Engineer: What surface does this nanobody cover on its target, a bacterial 3-deoxy-7-phosphoheptulonate synthase?

The target: MEKLLVDRKNGKDIIVKVGDIVIGREEKVIISGPCAVEDEKTVMSIAGSLKKLGVHMLRGGAFKPRTSPYSFQGLKFEGLKILKECGDEFNMPIVSEVMDARDLEEAYDYIDMIQIGSRNMYNYTLLKEVGKTKKPILLKRGMSATLNEWIYAAEYIMSEGNMNVVLCERGIRTFESYTRNTLDLNTVAVIKDKYRVPIIVDPSHATGFREYVKPMSLASIAAGADGLIIESHINPDNAISDARQTINVKEMKEIIDKVKQMNKIL

The starting nanobody: EVQLVESGGGLVQPGGSLRLSCVGSGRGFRLGISGWYRQAPGQEPEFLARISKKGFTRYADSVKGRFTISRDLAKSTVYLQMDYLKPEDTAVYYCNAFVEEEIEFAWGQGTQVTVSS

In silico complex, binder last:
Amino acid sequence: MEKLLVDRKNGKDIIVKVGDIVIGREEKVIISGPCAVEDEKTVMSIAGSLKKLGVHMLRGGAFKPRTSPYSFQGLKFEGLKILKECGDEFNMPIVSEVMDARDLEEAYDYIDMIQIGSRNMYNYTLLKEVGKTKKPILLKRGMSATLNEWIYAAEYIMSEGNMNVVLCERGIRTFESYTRNTLDLNTVAVIKDKYRVPIIVDPSHATGFREYVKPMSLASIAAGADGLIIESHINPDNAISDARQTINVKEMKEIIDKVKQMNKIL
Amino acid sequence: EVQLVESGGGLVQPGGSLRLSCVGSGRGFRLGISGWYRQAPGQEPEFLARISKKGFTRYADSVKGRFTISRDLAKSTVYLQMDYLKPEDTAVYYCNAFVEEEIEFAWGQGTQVTVSS
């Protein structure tokens, strides 16, 4: 049986710092923002609204993995720069996806936390490259990945020297098709019990429907998640990407308020 | 009310330099994200440079290496140093700065820059 760096038996619980934000302690971290960085005005408006609600970190996609090569691919490096500028204004660290090791060097200075998306959980070249950095990593579970496969992806990063790994459960494909994915909250409990890295939950991609984001957010906190990452927008129906799963600012406030209440009794 | 006033424009020969200033004022105003744009007659406004609240800078490809944005937080002033000026740089130059209380950018009235022999 291999000795894994990620296993709780082999080390102290890991706390991941992203700027002034600390993931893995008792306070739950809320990450929110648009699916895609559309333009500076829109992202500034979203970020300003979210900061007023007490959101800790800003998210936005600049490199967009799409099924069709003809769909909106994101603003790429310009999008990362816009997101960074907006985050700086409100003192919100930013998290955004990097899909390719070749883009990492240029993207490195703009991103406070590097997201490895579900489609790249098995991209061992990219995992090794981010593992050679000191940047905090948000490692999303592959859509068909087992817990064991996901844990070994984290080990790929940690074995290169980067211990700043946060896991992100975001739903898996199952035989059920009513929602976009099936959120595996059992995994949240197992990771908190047996592994030393923090875990956050993405109910936006897990459900695919804005109506279910709030209940699954609260369930995730009850299951022991260290935080949430949620797609939000000032005008969700006008969002350039993922409008159906994107919640508005009022809904985000409801979730934040309920998480605070729950955290007092958990 | 927040007001931004640009200055430093004028006539300059090709290859020359100018330094634009943008002074912000208003009750409670503190300089955050700010930037420079330009507009030539009959054209769309063009983004030139941005400086974030923490000092991160971004430039349009058309001016990268020739223009430098900077600021003096104590004076609530944003600068644009323009070097190696070309006739195609002729335009009205505008600054803007974000007003956190309104979640909106304030704009200056502009300063004319003319690059001609």
């Amino acid at each position: 049986m291999e000795k894994l760096l990620v296993d709780r038996k082999n080390g102290k619980d890991i706390i991941v710092k992203v700027g002034d934000i600390v993931i893995g302690r008792e306070e739950k971290v809320i990450i929110s923002g648009p699916c895609a960085v559309e333009d500076e005005k829109t992202v500034m408006s979203i970020a300003g609204s979210l900061k007023k609600l007490g959101v800790h970190m800003l998210r936005g996609g600049a490199f967009k993995p799409r099924t069709s090569p003809y769909s909106f691919q994101g603003l790429k490096f310009e999008g990362l720069k816009i997101l960074k500028e907006c985050g700086d204004e409100f003192n919100m660290p930013i998290v955004s996806e990097v899909m390719d090791a070749r883009d990492l060097e240029e993207a490195y200075d703009y991103i406070d936390m590097i997201q490895i998306g579900s489609r790249n959980m098995y991209n061992y070249t990219l995992l090794k490259e981010v593992g050679k950095t000191k940047k905090p990593i948000l490692l999303k579970r592959g859509m068909s990945a087992t817990l064991n496969e996901w844990i070994y992806a984290a080990e790929y990063i940690m074995s290169e020297g980067n211990m700043n790994v946060v896991l992100c459960e975001r739903g898996i494909r199952t035989f059920e098709s009513y929602t976009r994915n099936t959120l595996d909250l059992n995994t949240v409990a197992v990771i908190k019990d047996k592994y030393r890295v923090p875990i956050i939950v993405d109910p936006s991609h897990a459900t695919g429907f804005r109506e279910y984001v709030k209940p699954m957010s609260l369930a995730s906190i009850a299951a022991g998640a260290d935080g949430l990452i949620i797609e939000s927008h000032i005008n969700p129906d006008n969002a350039i990407s993922d409008a159906r799963q994107t919640i508005n600012v009022k809904e985000m406030k409801e979730i934040i308020d309920k998480v605070k209440q729950m955290n007092k009794i958990l | 009310e927040v007001q931004l006033v640009e200055s430093g424009g004028g006539l300059v020969q090709p290859g020359g330099s100018l330094r634009l200033s943008c002074v912000g004022s208003g009750r409670g105003f503190r300089l955050g994200i700010s930037g420079w744009y330009r507009q030539a007659p009959g054209q769309e406004p063009e983004f030139l440079a941005r400086i974030s609240k923490k000092g991160f800078t971004r430039y349009a490809d058309s001016v990268k290496g020739r223009f430098t944005i900077s600021r003096d937080l104590a004076k609530s002033t944003v600068y644009l140093q323009m070097d190696y000026l070309k006739p195609e740089d002729t335009a009205v130059y505008y600054c803007n700065a974000f007003v956190e209380e309104e979640i909106e950018f304030a704009w200056g009235q502009g300063t004319q820059v003319t690059v001609s022999s």

Analyst: A mostly helical patch, where the target's acidic Glu40, Glu78, Glu85, Asp88 and Glu89 lie beside hydrophobic Met44 and Phe90. Numbering runs sequentially along each chain, without an antibody scheme. All structures and binding outcomes here are computed, with no experiment behind them.

Engineer: Each variant changes the running best nanobody. What about isoleucine in place of Arg30 in CDR1, with glutamine in place of Glu100 in CDR3?

Analyst: It ranks better and becomes the running best. Glu100 sits near a like charge, target Glu89. Neutral glutamine instead hydrogen-bonds to that residue's side chain and backbone, plausibly turning repulsion into attraction. Position 30 has no stable contact either way, though its contribution cannot be separated.

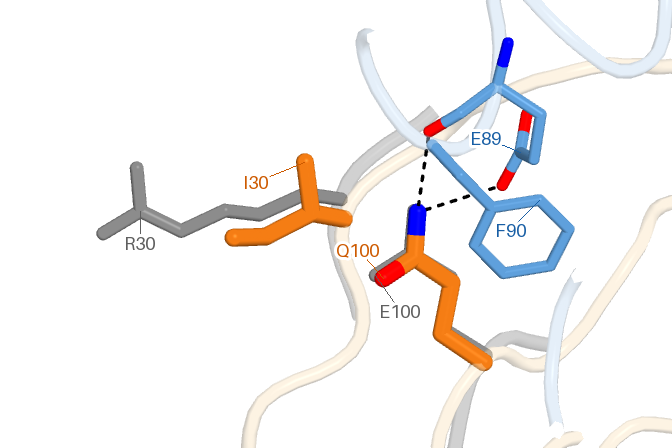
Gln100 and Ile30 with target Glu89 and Phe90; old side chains are gray, new ones orange and target residues blue. Each close-up shows one of several predicted models, with close polar atoms joined by dashes; a bond that most other predictions lack is treated as absent in the text.

Engineer: Tyrosine in place of Lys54 in CDR2, and glutamine in place of Phe98 in CDR3?

Analyst: This ranks far worse, with no reliable binding arrangement. In the running best, Lys54 hydrogen-bonds to target Asn91, while Phe98 lies against target Met44, Glu89 and Phe90. Polar glutamine probably suits that greasy spot poorly.

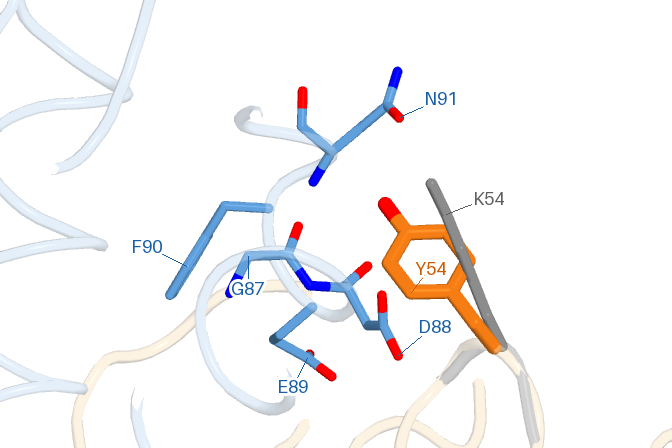
Tyr54 overlaid near target Asp88 and Asn91.

Engineer: Phenylalanine in place of Arg58 in CDR2, and tryptophan in place of Phe105 in CDR3?

Analyst: These are expected to reduce affinity. Arg58 forms salt bridges with target Glu40, Glu78 and Glu85; the uncharged ring merely rests on target Lys81, a likely cost. Trp105 loses target Met44 and only grazes Glu40.

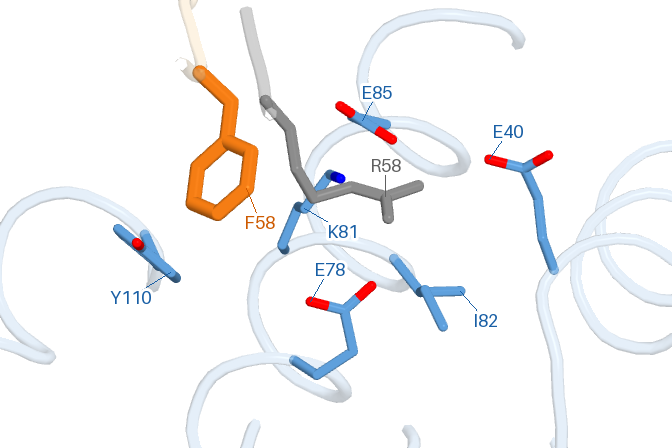
Phe58 with target Glu40, Glu78, Lys81 and Glu85.

Engineer: Histidine in place of Arg50 in CDR2, arginine in place of Lys54, and glutamate in place of Ile103 in CDR3?

Analyst: The variant ranks far worse and has no dependable placement. Arg50's salt bridge to target Glu40 would be hard for shorter, mostly neutral histidine to reproduce. Glutamate also puts charge where Ile103 meets target Ser45, Gly48 and Lys52.

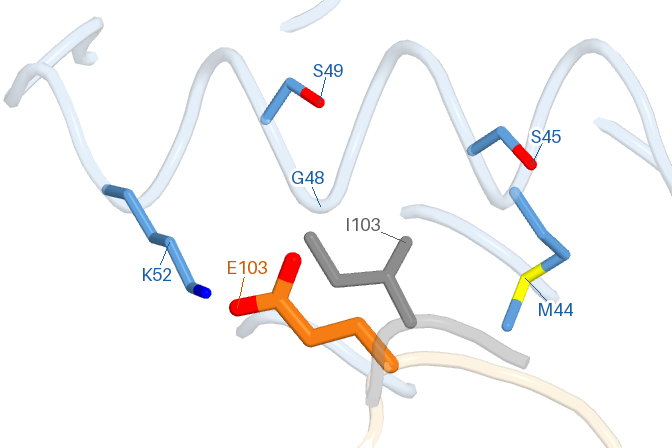
Glu103 overlaid near target Ser45, Gly48 and Lys52.

Engineer: Glutamate in place of Lys53 in CDR2, with arginine in place of Phe98?

Analyst: Far worse in rank, and the complex is uncertain. Lys53 leans on target Glu89, which could repel a glutamate, while arginine would bring charge to the target's hydrophobic Met44 and Phe90.

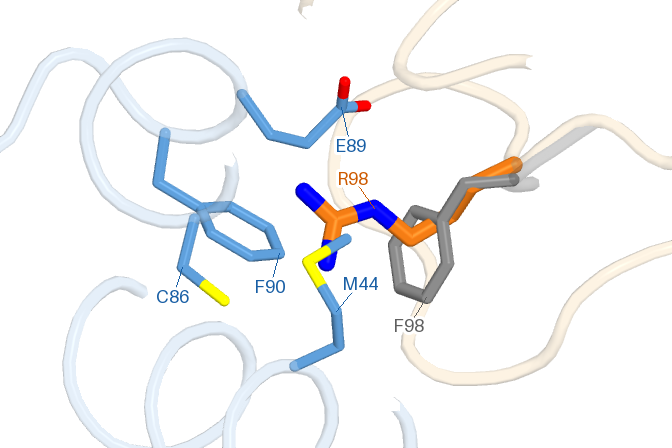
Arg98 overlaid near target Met44, Glu89 and Phe90.

Engineer: Glutamate in place of Arg50, and asparagine in place of Arg58?

Analyst: The pair ranks far worse. The nanobody docks differently, with Glu50 hydrogen-bonding to target Tyr108 and both new residues touching target Lys134. Without the arginines' salt bridges, the acidic patch presumably loses its pull.

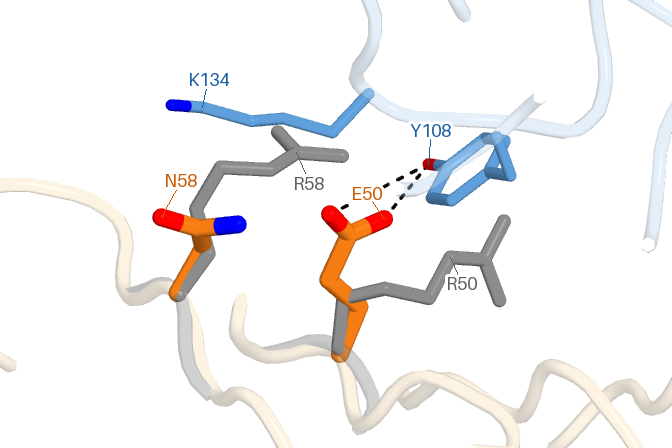
Glu50 and Asn58 with target Tyr108 and Lys134, the old binder overlaid.

Engineer: Leucine in place of Ile33 in CDR1, with tryptophan in place of Phe105?

Analyst: This is expected to enhance affinity, and both carry forward. Leu33 keeps the backbone hydrogen bond to target Glu89 but shifts its packing from Glu89 to Met44. Trp105 gives up Met44 and keeps Glu40. Leucine's different branching may fit the methionine well, though neither change is isolated.

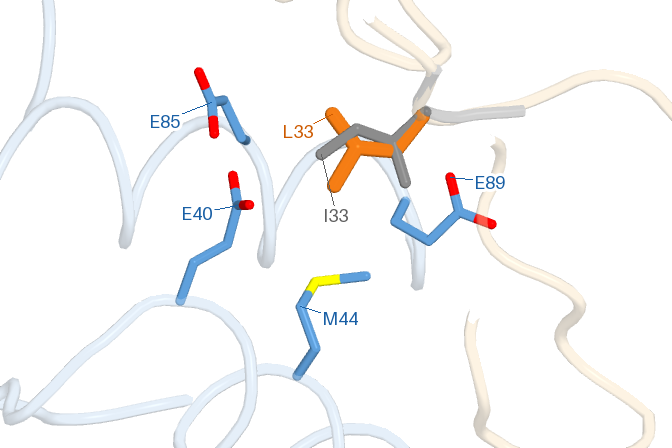
Leu33 with target Met44, Glu85 and Glu89.

Engineer: Glutamate in place of Thr57 in CDR2, and leucine in place of Ile103?

Analyst: The ranking is essentially level, so the running best stays. Position 57 has no lasting contact before or after. Leu103 trades target Ser45, Gly48 and Lys52 for Phe90. The binder's Arg50 gains a salt bridge as Arg58 loses one, perhaps evening things out.

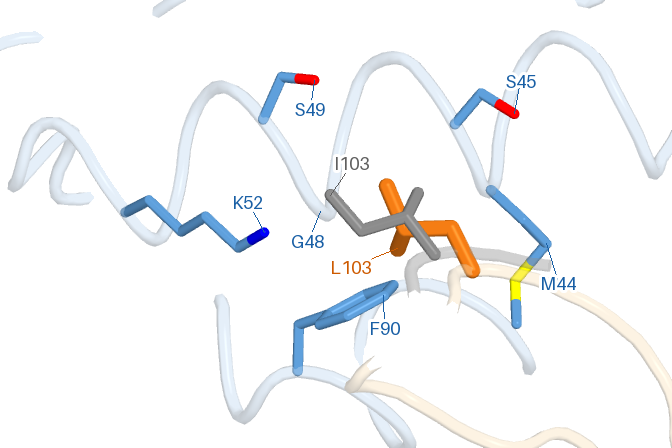
Leu103 with target Ser45, Gly48, Lys52 and Phe90.

Engineer: Tyrosine in place of Lys53, and glutamine in place of Phe56 in CDR2?

Analyst: It ranks far worse, with no trustworthy pose. Phe56 spreads across target Lys81, Lys84, Glu85 and Tyr110, whose carbon chains and ring probably favor a flat hydrophobic partner. Tyrosine also removes a positive charge beside target Glu89.

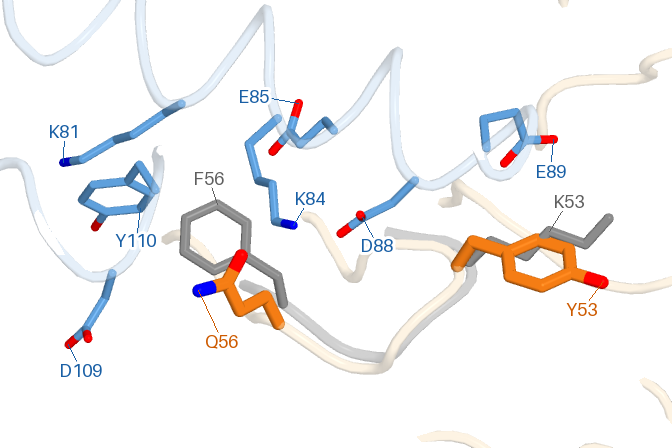
Gln56 and Tyr53 with target Lys81, Lys84, Glu89 and Tyr110.

Engineer: Tyrosine in place of Arg50, serine in place of Phe56, and tryptophan in place of Phe98?

Analyst: Together they rank far worse, leaving the docking unresolved. Tyrosine cannot form the salt bridge to target Glu40, serine offers little packing surface, and tryptophan might crowd target Met44 and Phe90.

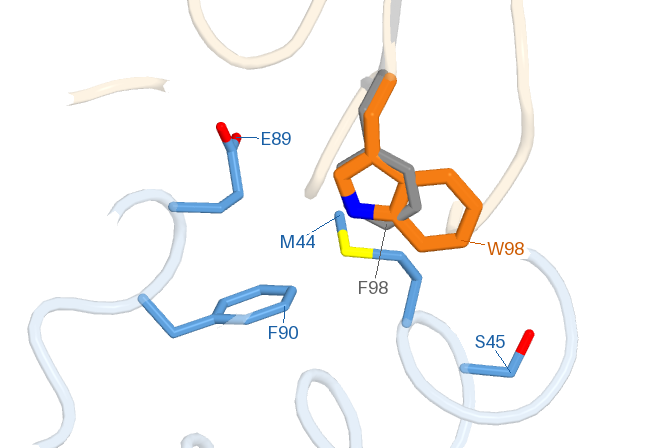
Trp98 overlaid near target Met44, Glu89 and Phe90.

Engineer: Tyrosine in place of both Arg50 and Lys53?

Analyst: Again the rank is far worse, and no convincing complex emerges. The binder's Phe56 and Phe98 remain, suggesting they cannot make up for losing positive charges beside target Glu40 and Glu89.

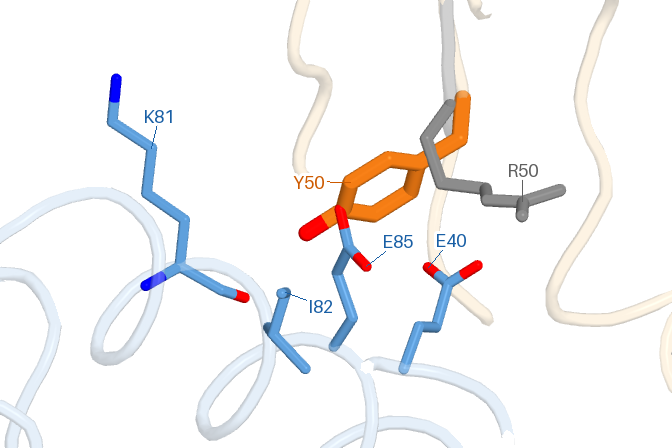
Tyr50 overlaid near target Glu40 and Glu85.

Engineer: Isoleucine in place of both Arg50 and Phe98?

Analyst: That is expected to reduce affinity greatly. Ile50 still touches target Glu85, but the binder's salt bridges to Glu40 from positions 50 and 58 both vanish. Ile98 keeps target Met44 and Glu89 yet misses Phe90, so hydrophobicity alone may not replace the ring.

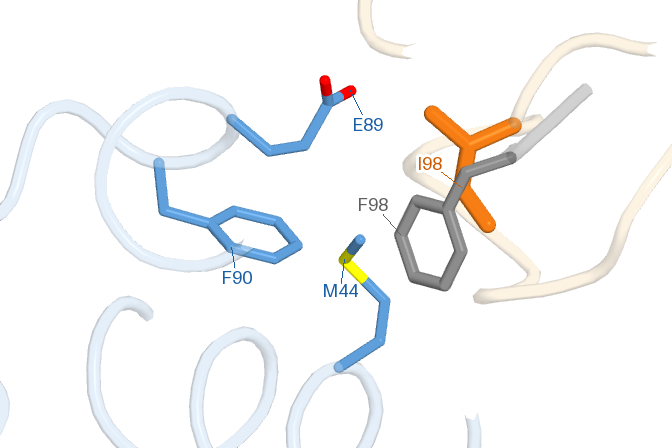
Ile98 with target Met44, Glu89 and Phe90.

Engineer: Proline in place of Ser52 in CDR2, and valine in place of Phe56?

Analyst: This variant ranks far worse. Proline lacks serine's hydroxyl, and the hydrogen bond to target Asp88 disappears. Small Val56 only brushes target Tyr110, and the binder's Leu33 loses its backbone bond to target Glu89.

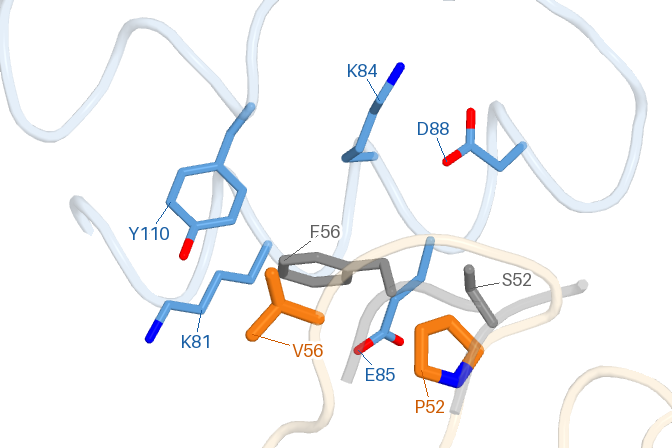
Pro52 and Val56 with target Glu85, Asp88 and Tyr110.

Engineer: Isoleucine in place of Gly32 in CDR1, and alanine in place of Lys54?

Analyst: They rank far worse, without a credible pose. Gly32 just skims target Glu89, and added bulk could distort the loop. Alanine cannot reproduce lysine's hydrogen bond to target Asn91 or its long reach along Asp88.

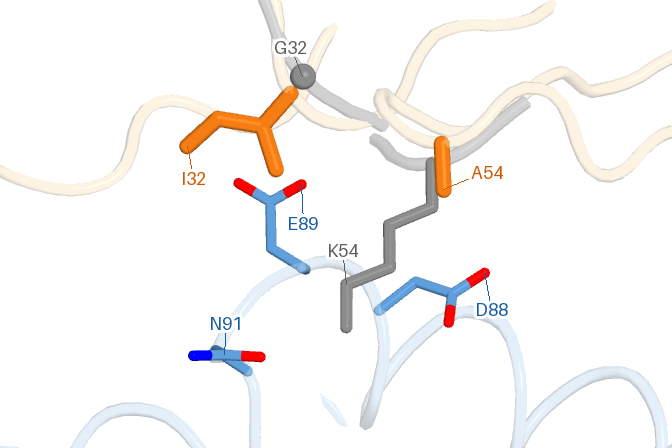
Ile32 and Ala54 overlaid near target Asp88, Glu89 and Asn91.

Engineer: Asparagine in place of Arg50, lysine in place of Phe56, and glutamine in place of Glu101 in CDR3?

Analyst: Expected affinity is greatly reduced. Asn50 hydrogen-bonds to target Glu40 and Glu85, but without charge pairing. Lys56 retains target Lys84 and Tyr110, losing Lys81 and Glu85. Gln101 drops a faint contact with target Lys52.

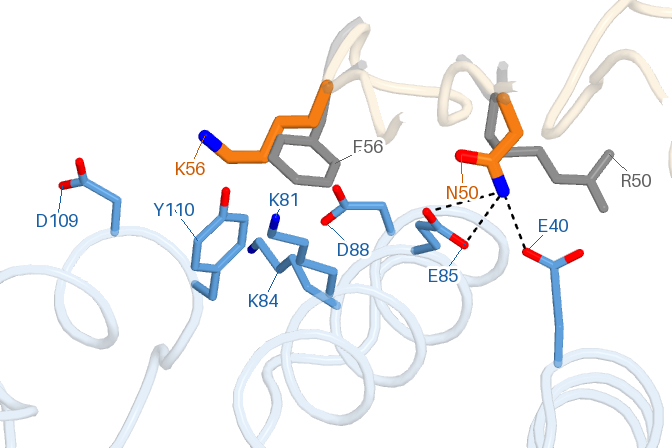
Asn50 and Lys56 with target Glu40, Lys84, Glu85 and Tyr110.

Engineer: Tyrosine in place of Arg50, and glycine in place of Phe56?

Analyst: The result ranks far worse. Tyr50 rests against target Glu40 with no salt bridge, and glycine, having no side chain, abandons the surface that Phe56 covers.

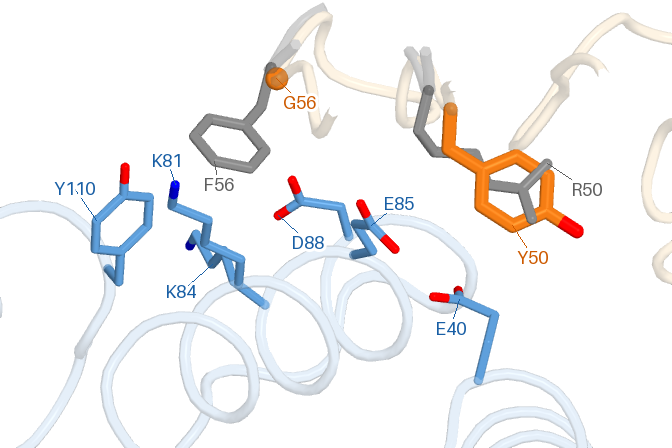
Tyr50 and Gly56 with target Glu40, Lys84 and Tyr110.

Engineer: Within CDR3, threonine in place of Glu102, leucine in place of Ile103, and phenylalanine in place of Trp105?

Analyst: This ranks better, and all three are kept. Leu103 holds target Gly48 and exchanges Ser45 and Lys52 for Phe90, while Phe105 lightly touches target Glu40 and Met44. Position 102 has no consistent contact either way, though shedding negative charge may suit an acidic target. Leu103 also appears in the level variant, so these contacts do not fully explain the gain.

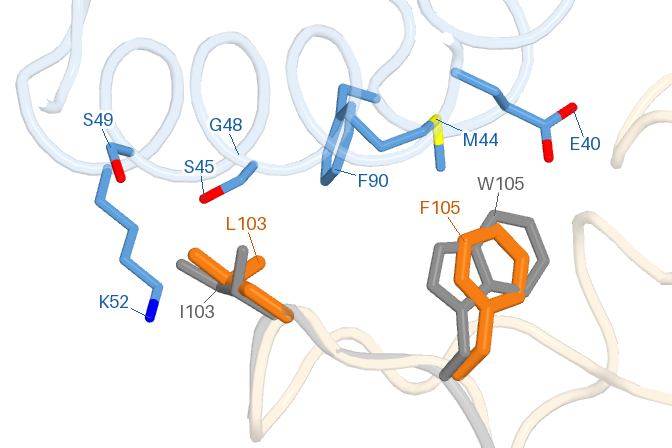
Leu103 and Phe105 with target Glu40, Met44, Gly48 and Phe90.

Engineer: Which design comes out on top?

Analyst: That last variant, which ranks far better than the start and has a confidently predicted interface. It carries Ile30, Leu33, Gln100, Thr102 and Leu103, with Phe105 restored.

Its sequence: EVQLVESGGGLVQPGGSLRLSCVGSGRGFILGLSGWYRQAPGQEPEFLARISKKGFTRYADSVKGRFTISRDLAKSTVYLQMDYLKPEDTAVYYCNAFVQETLEFAWGQGTQVTVSS

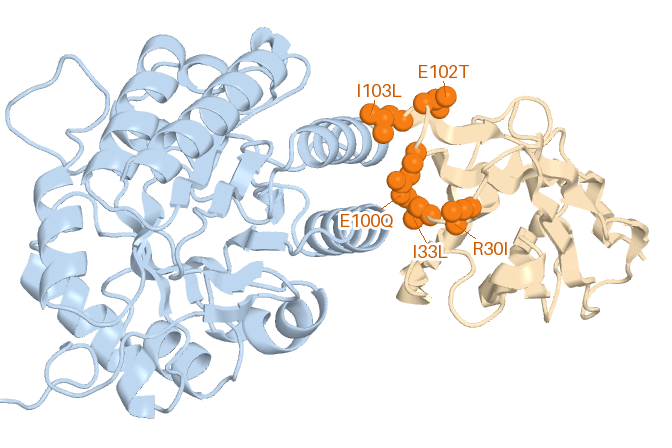
The whole final complex, target pale blue and binder pale orange, with side chains that differ from the start as orange spheres.

Engineer: What does this target want from a binder?

Analyst: The predictions favor positive charge facing its acids: binder Arg50 at Glu40, Arg58 at Glu40, Glu78 and Glu85, and Lys53 beside Glu89. They favor hydrogen bonds from binder Ser52 to Asp88, Lys54 to Asn91, and neutral Gln100 to Glu89. Packing comes from the binder's phenylalanines at 56 and 98 and leucines at 33 and 103, covering target Tyr110, Met44 and Phe90.

Because changes come in groups, individual roles remain inferences. Still, the predictions argue against removing those positive charges, placing acids beside the target's glutamates, or swapping the rings at 56 and 98 for small or polar side chains.